Editing a minibinder against a bacterial SCP domain-containing protein

Target sequence: MKTCILAAIVLATAAPAFASDMTDQILAVHNRERAEVGVAPLVWSDELADGAQQWADHLAGSGKFEHSSTGDGENLWMGTTGYYSYSQMAQGWADEKALFKYGAFPDLSTDGNWASVGHYTQMIWSNTTQVGCAKGTGSGMDVLVCRYRTPGNYWGQKPY

Starting binder, 63 residues: MTIVEKVLKEMKKKNIDIEMIHSILPYKGYLKLRVIIKDGGKYKEREIYLYDNGKVEVRKVIR

The two are predicted to dock like this:
Amino acid sequence: MKTCILAAIVLATAAPAFASDMTDQILAVHNRERAEVGVAPLVWSDELADGAQQWADHLAGSGKFEHSSTGDGENLWMGTTGYYSYSQMAQGWADEKALFKYGAFPDLSTDGNWASVGHYTQMIWSNTTQVGCAKGTGSGMDVLVCRYRTPGNYWGQKPY
Amino acid sequence: MTIVEKVLKEMKKKNIDIEMIHSILPYKGYLKLRVIIKDGGKYKEREIYLYDNGKVEVRKVIR
Repeated sequence: MKTCILAAIVLATAAPAFASDMTDQILAVHNRERAEVGVAPLVWSDELADGAQQWADHLAGSGKFEHSSTGDGENLWMGTTGYYSYSQMAQGWADEKALFKYGAFPDLSTDGNWASVGHYTQMIWSNTTQVGCAKGTGSGMDVLVCRYRTPGNYWGQKPY
Repeated sequence: MTIVEKVLKEMKKKNIDIEMIHSILPYKGYLKLRVIIKDGGKYKEREIYLYDNGKVEVRKVIR
């Protein structure tokens, strides 16, 4: 008489692994897009992130939505608190690549309006070497501020 | 006035019934909104361009 041992199949429903910190998620999206166009990866800057935090807190606290007047490059995003990961926020900028056409700034968009691709072109700007970001929260909205050094979107220059 | 209050005011002028604002991205001369609207008793996702001059363009989200 052969004894059969039935192996129980345990369906382990692992929760999706997530919550890389903001740094990891932001860098992953930026550096994936940069790799696609053959541009060196960005490195994180705590100095840029600290400045971005001050601006993000200002926007979230005031309800204003406007660029600062620093000398750094800057991308802004606002959305409903708790609905978006940092990867999704940065992807909202990266999705502009669908309108991107290679050329010298400001001639970078198939729709004739560089503003339509300006977040994306900053993400992939070859002369930009550093990024730092921060999030502010207020009135049910998250505000993401990313700053870039050296700033991209410089008139007459190609992004890469 | 907050940017959300401004957006809702402008949408009301255009008879656009915003249920939720998912995201706002700033552009030179306009805001790009990703929203849920209520239209004919149904909820629909839309991409809305709100220009500084008050012009509004509404587009279906394609993806």

All structures and binding outcomes here are predictions from modelled interfaces, not measurements.

1. Problem: In the starting binder, the initial reference, Ser23 rests against target Trp77. True or false: tryptophan in place of Ser23 would boost predicted affinity. Solution: True, predicted affinity rises sharply, and this mutant becomes the reference. Trp23 touches both Trp77 and Tyr84 of the target, while binder His22 gains a hydrogen bond to Tyr84 and binder Met20 reaches target Thr80. The broad ring probably covers aromatic surface that serine leaves exposed.

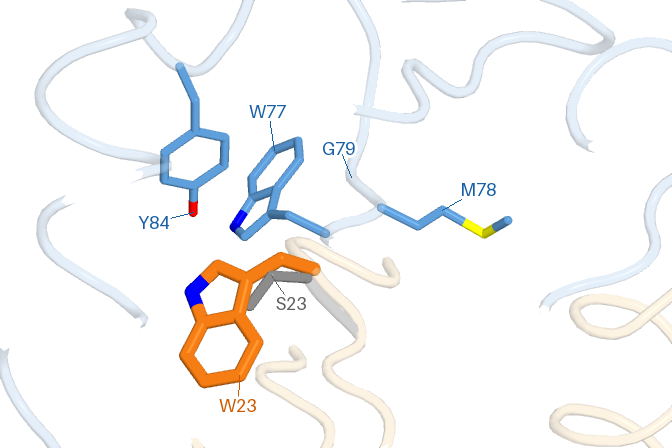
Tryptophan in place of Ser23 near target Trp77 and Tyr84, with the old side chain gray, the new one orange and target residues blue. Each close-up shows one of several predicted models, with close polar atoms joined by dashes; some don't hold up in repeat predictions, and the text doesn't count them.

2. Problem: Binder Tyr27 hydrogen-bonds to target Glu96 and lies against Ala115, Ser116 and His119. How does modelled binding shift, if at all, with glycine in its place? Solution: It shifts downward. Gly27 only grazes target His67, the binder moves, and its His22 loses a backbone hydrogen bond to target Thr80. New contacts nearby apparently cannot make up for the missing ring.

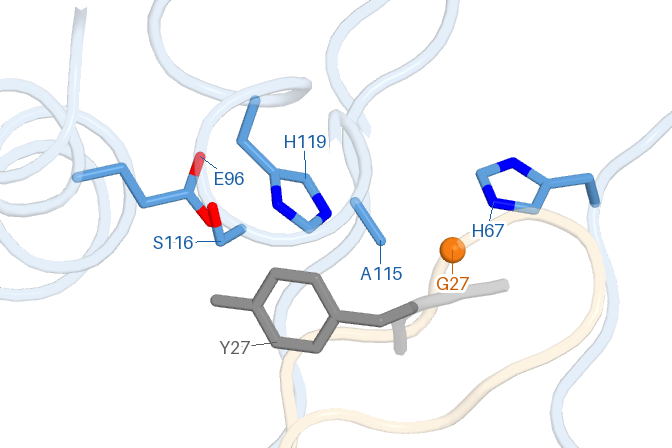
Glycine in place of Tyr27, with target His67, Glu96 and His119.

3. Problem: Tighter or looser predicted binding with asparagine in place of Tyr27, the partner of target Glu96? Solution: Much looser in the model. Asn27 hydrogen-bonds to the target's Ala115 backbone and touches His119, but loses Glu96 and Ser116. A small polar group seems a poor substitute for an aromatic ring.

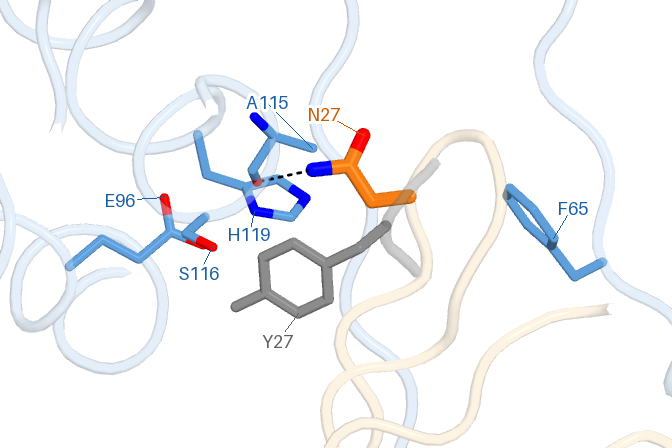
Asparagine in place of Tyr27, with target Glu96, Ala115 and His119.

4. Problem: Binder Pro26 sits against target Phe65 and Leu76, while Lys28 skims Trp114 and Ala115. Do glutamine in place of Pro26 and valine in place of Lys28 compromise predicted recognition? Solution: Yes, predicted recognition suffers. Gln26 adds a hydrogen bond to the Phe65 backbone but loses Leu76, and Val28 settles against Trp114. Proline's rigid, nonpolar ring may suit this spot better, though the two edits cannot be separated.

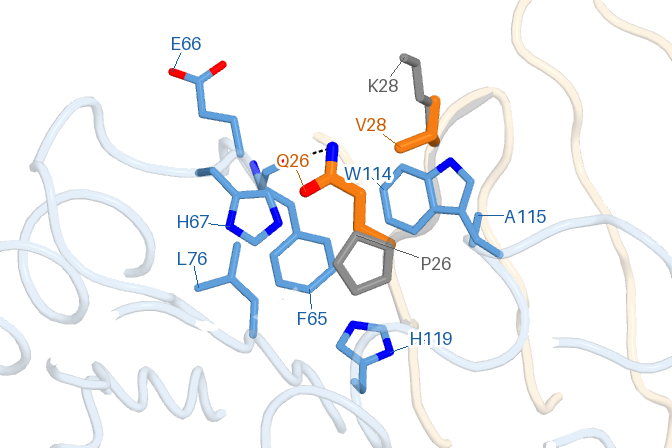
Glutamine and valine in place of Pro26 and Lys28, near target Phe65, Leu76 and Trp114.

5. Problem: Binder Ile21 hydrogen-bonds through its backbone to target Thr80, and Tyr27 meets Glu96. Would you expect leucine in place of Ile21, with arginine in place of Tyr27, to destabilise the complex? Solution: Yes, severe destabilisation is predicted, with no reliable binding arrangement. Arginine might have paired with Glu96, but it lacks an aromatic ring, and leucine favors strands less than isoleucine does. Either could be responsible.

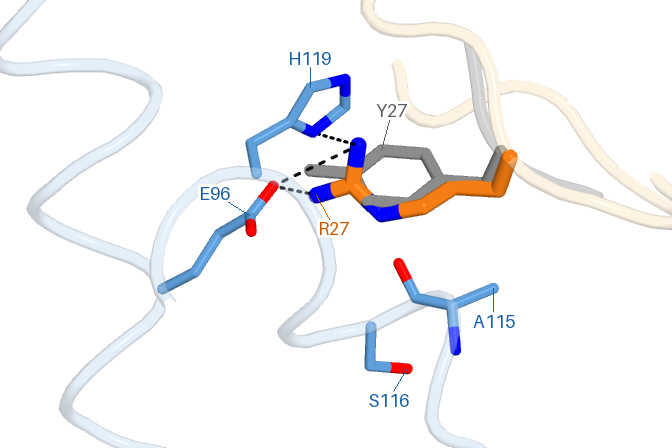
Arginine in place of Tyr27, with target Glu96, Ala115 and His119.

6. Problem: Ile3, in the binder's helix, contacts target Phe65 and Met78 and shares a backbone hydrogen bond with Gly63. True or false: phenylalanine in its place would raise predicted affinity. Solution: False; predicted affinity falls steeply. Phe3 keeps both nonpolar contacts and reaches target Lys64, but the Gly63 bond disappears. The ring is probably too bulky to let the backbones meet.

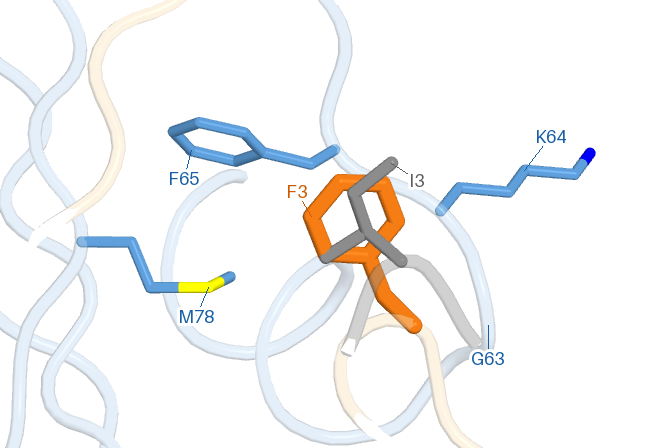
Phenylalanine in place of Ile3, with target Gly63, Lys64, Phe65 and Met78.

7. Problem: Binder Val4 touches target Met141, and Lys28 lightly brushes Trp114 and Ala115. Which way does computed binding move with leucine in place of Val4 and glycine in place of Lys28? Solution: Computed binding drops a long way. Leu4 still touches Met141, and Gly28 just grazes Ala115. Such small contact changes do not explain the loss, although glycine could loosen the binder's loop.

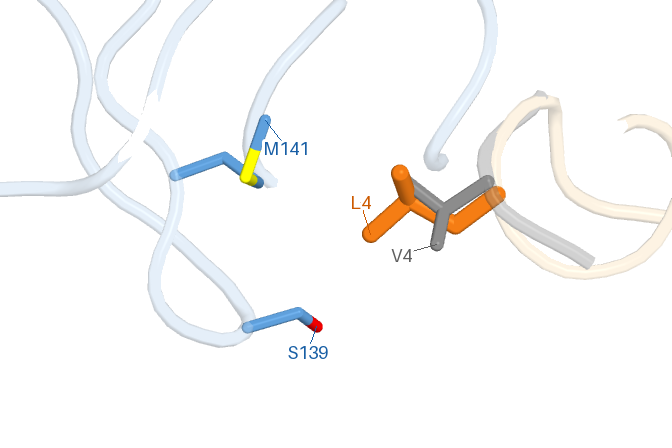
Leucine in place of Val4, with target Ser139 and Met141.

8. Problem: Ile24, on the binder's first strand, nestles against target Phe65 and Met78 and pairs with the Met78 backbone. Tighter or looser predicted binding with tryptophan in its place? Solution: Far looser by prediction, and the mutant cannot be placed with confidence. The patch it shares with binder Ile3 probably has no room for so large a ring.

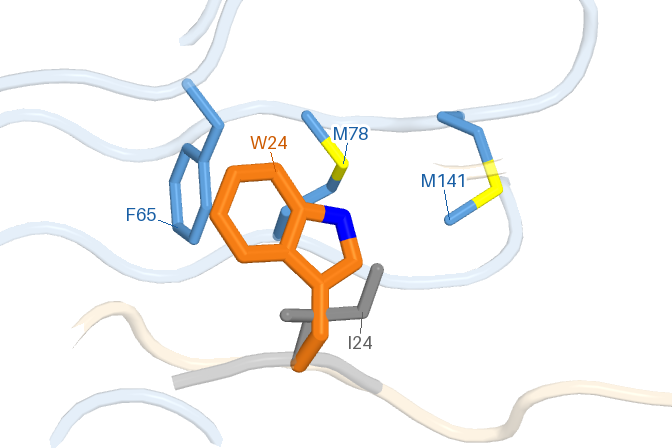
Tryptophan in place of Ile24, laid onto the earlier design's pose, with target Phe65, Met78 and Met141.

9. Problem: Does alanine in place of Tyr27, which spans target Glu96, Ala115, Ser116 and His119, compromise modelled recognition? Solution: Yes, modelled recognition is badly compromised. Ala27 makes only faint contact with Ala115 and His119. Binder Leu25 and Lys28 pick up target Trp93 and Trp114, but a methyl group presumably leaves the ring's space unfilled. The contacts do not explain why glycine costs less.

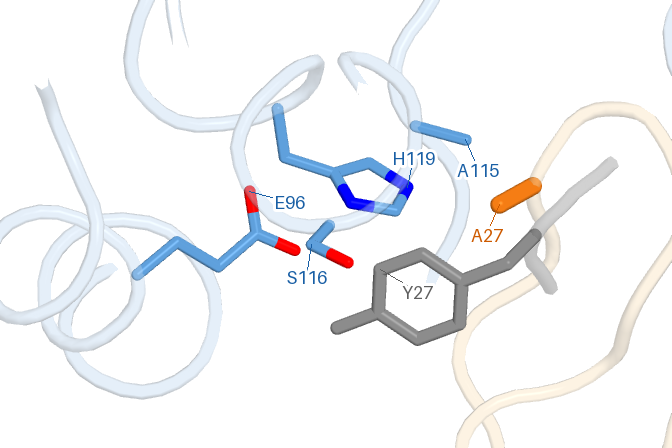
Alanine in place of Tyr27, with target Glu96, Ala115 and His119.

10. Problem: Binder His22 lies against target Tyr83 and Tyr84, hydrogen-bonds to Tyr84 and pairs with the Thr80 backbone. Would you expect leucine in its place to destabilise the complex? Solution: No, the complex is predicted to be more stable, and this mutant becomes the reference. Leu22 keeps the backbone pairing and both tyrosine contacts while giving up the bond to Tyr84. Nonpolar contact with these rings seems worth more than that bond.

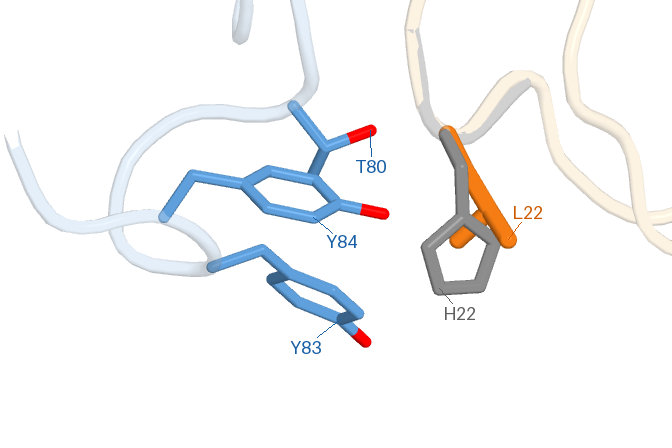
Leucine in place of His22, with target Thr80, Tyr83 and Tyr84.

11. Problem: Binder Val4 contacts target Met141, Leu22 pairs with Thr80, Leu25 touches Trp77, and Leu50 has no lasting target contact. True or false: isoleucine, proline, lysine and phenylalanine in their respective places would boost predicted affinity. Solution: False; predicted affinity plummets, and no trustworthy pose emerges. Proline lacks the backbone NH used in strand pairing, and lysine brings charge to a nonpolar contact. Both are plausible causes, but neither is isolated.

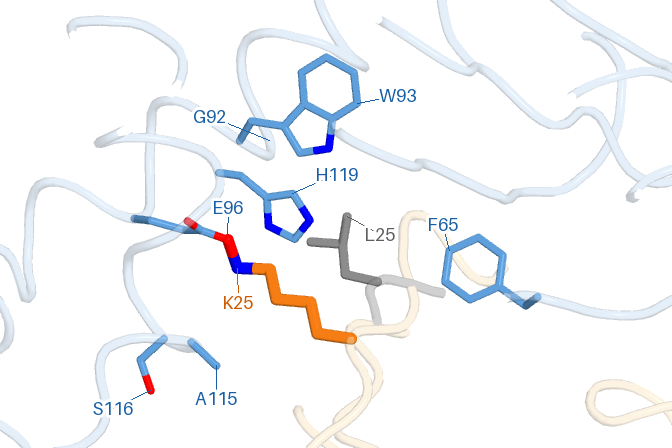
Lysine in place of Leu25, with target Phe65, Trp93, Glu96 and His119.

12. Problem: Binder Val4, Leu25, Pro26 and Tyr27 touch target Met141, Trp77, Phe65 and Glu96, respectively. How does modelled binding respond to arginine in place of Val4, valine in place of both Leu25 and Pro26, and aspartate in place of Tyr27? Solution: It falls heavily, leaving the binder's placement uncertain. Aspartate may repel Glu96, and arginine may suit Met141 poorly, but blame cannot be assigned among these edits.

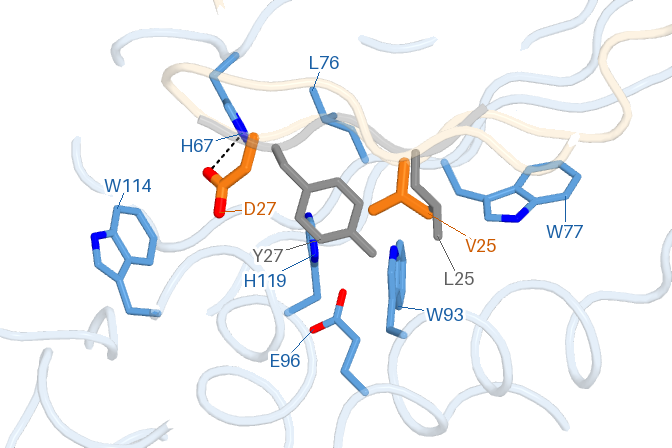
Aspartate and valine in place of Tyr27 and Leu25, near target Trp77, Trp93 and Glu96.

13. Problem: Tighter or looser predicted binding with leucine in place of Ile3, beside target Gly63, Phe65 and Met78? Solution: Looser, the model suggests. Leu3 keeps the Gly63 hydrogen bond and both nonpolar contacts, so these give no explanation. Shape may matter, since isoleucine branches closer to the backbone than leucine does.

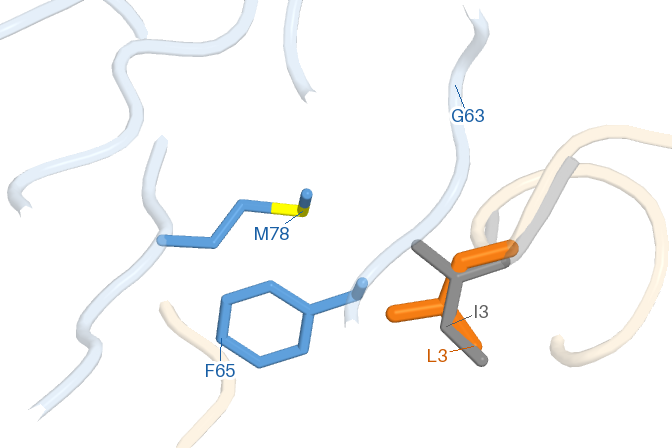
Leucine in place of Ile3, with target Gly63, Phe65 and Met78.

14. Problem: Binder Ile3 meets target Gly63, Phe65 and Met78, while Val7, in the same helix, has no persistent target contact. Do valine in place of Ile3 and isoleucine in place of Val7 compromise predicted recognition? Solution: No, predicted recognition improves, and both edits enter the reference. Val3 retains the same partners, and Ile7 gains none. Valine's compact, early-branching shape may fit well, or Ile7 may improve the binder's internal packing.

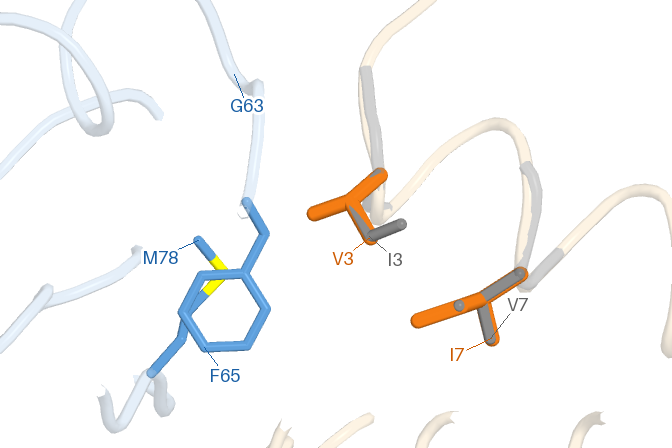
Valine and isoleucine in place of Ile3 and Val7, with target Gly63, Phe65 and Met78.

15. Problem: Binder Trp23 lies against target Trp77 and Tyr84, whereas Leu33, Tyr49 and Leu50 make no regular target contact. Would you expect serine, isoleucine, phenylalanine and tyrosine in their respective places to destabilise the complex? Solution: Yes, a large loss of stability is predicted. Ser23 still touches both rings, but binder Met20 loses target Tyr83. Given mutant 1, removing tryptophan is the likeliest cause, though the other edits may contribute.

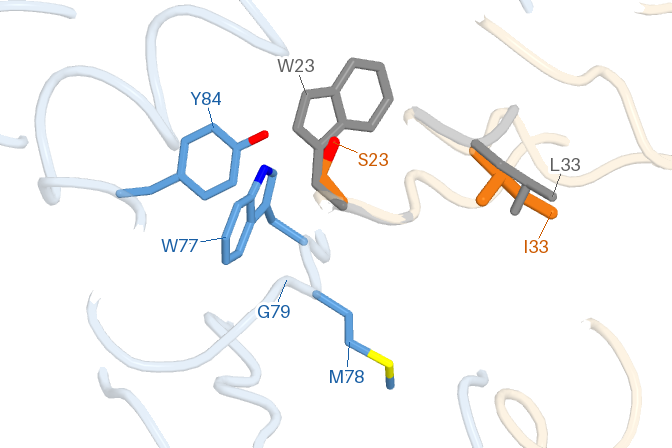
Serine and isoleucine in place of Trp23 and Leu33, with target Trp77 and Tyr84.

16. Problem: Binder Leu25 leans on target Trp77. True or false: alanine in its place would increase predicted affinity. Solution: False; predicted affinity drops sharply, with no dependable pose. This single edit suggests that a sizeable nonpolar side chain here helps anchor the strand.

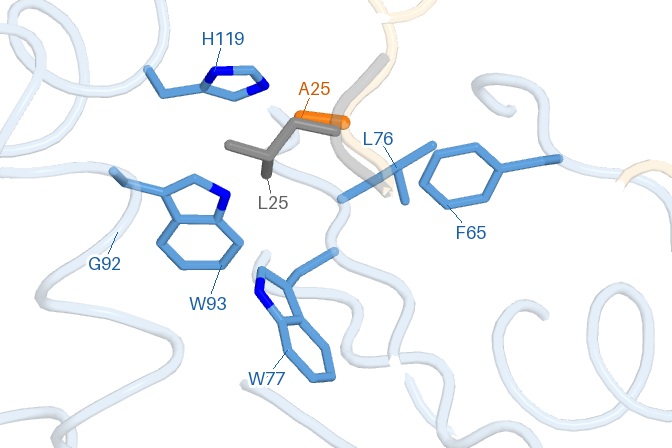
Alanine in place of Leu25, with target Leu76, Trp77 and Trp93.

17. Problem: Neither Lys42 nor Val56 of the binder stays in contact with the target. Does computed binding shift with glutamate in place of Lys42 and isoleucine in place of Val56? Solution: Computed binding stays about level, and the reference is unchanged. Both new residues remain off the interface, which probably explains the tolerance, although binder Leu22 loses target Tyr84.

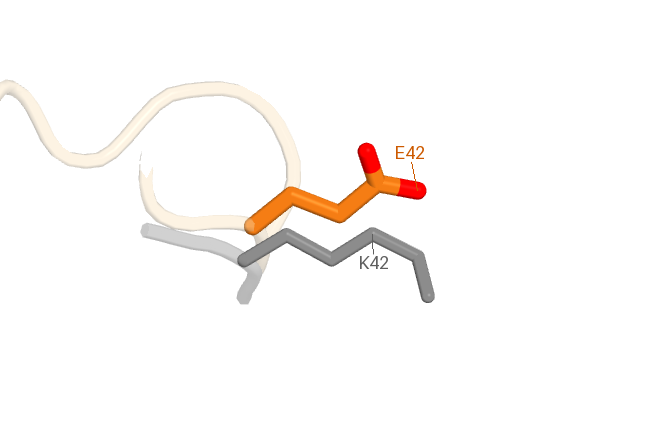
Glutamate in place of Lys42, with no target residue close enough to draw.

18. Problem: Gly40 lies in a binder loop clear of the target. Tighter or looser predicted binding with lysine in its place? Solution: Neither, really, in the model, so the reference stands. Lys40 also finds no target partner, and its charge presumably sits in solvent.

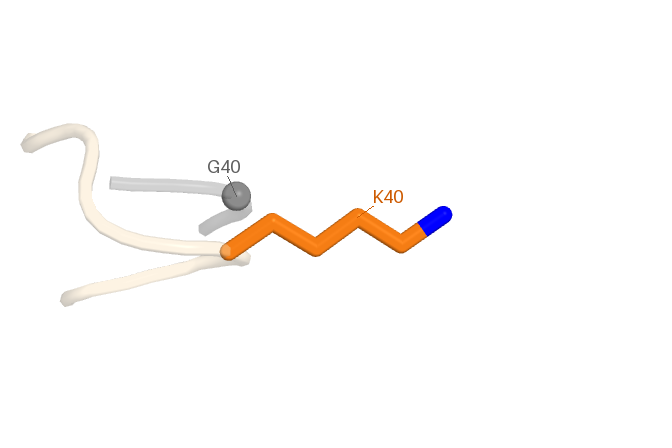
Lysine in place of Gly40, with no target residue close enough to draw.

19. Problem: Binder Tyr27 engages target Glu96, Ala115, Ser116 and His119, while Leu33, Lys42 and Glu47 lie off the interface. Do histidine, valine, glutamate and aspartate in their respective places compromise predicted recognition? Solution: No, predicted recognition improves, and the reference takes all four edits. His27 trades tyrosine's contacts for a hydrogen bond to the Ala115 backbone, and binder Leu22 loses target Tyr84. Asn27 forms that bond too in mutant 3, so histidine's ring may be what matters. The contacts do not explain the gain, and no single edit can be credited.

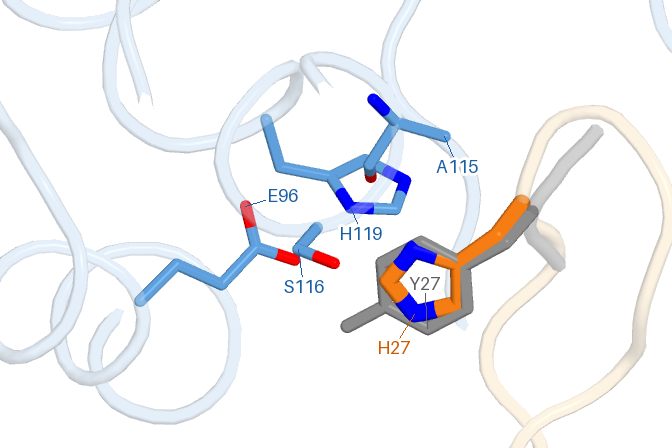
Histidine in place of Tyr27, with target Glu96, Ala115, Ser116 and His119.

Mutant 19 is the best design overall, with a confidently modelled interface and far stronger predicted binding than the start. It carries Val3, Ile7, Leu22, Trp23, His27, Val33, Glu42 and Asp47.

Final sequence: MTVVEKILKEMKKKNIDIEMILWILPHKGYLKVRVIIKDGGEYKERDIYLYDNGKVEVRKVIR

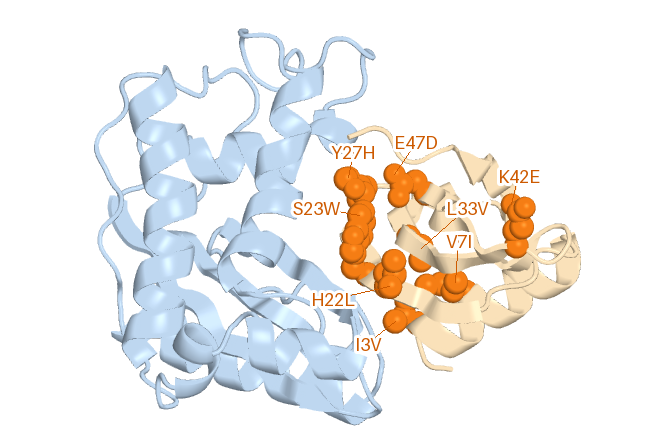
The whole final complex, with the target pale blue, the binder pale orange and side chains that differ from the start as orange spheres.

The predictions favor a binder strand that pairs with the target backbone, position 22 with Thr80 and position 24 with Met78, and presents mostly nonpolar side chains. Leucine at 22 suits target Tyr83, tryptophan at 23 covers Trp77 and Tyr84, and leucine at 25 also rests on Trp77. Isoleucine at 24 and valine or isoleucine at 3 fit against target Phe65 and Met78, with position 3 keeping its backbone bond to Gly63. The best design also retains Val4 against target Met141, Pro26 against Phe65 and Leu76, and Tyr30 bonded to Ser116. Binder position 27 appears to prefer a polar aromatic ring, tyrosine or histidine, and a bond to target Glu96 is not essential.

The predictions argue against bulky aromatics at binder positions 3 and 24, leucine at 3, serine at 23, alanine at 25, and glycine, alanine or asparagine at 27. Proline at 22 and charged residues at 4, 25 or 27 are also suspect, though they appear only alongside other edits.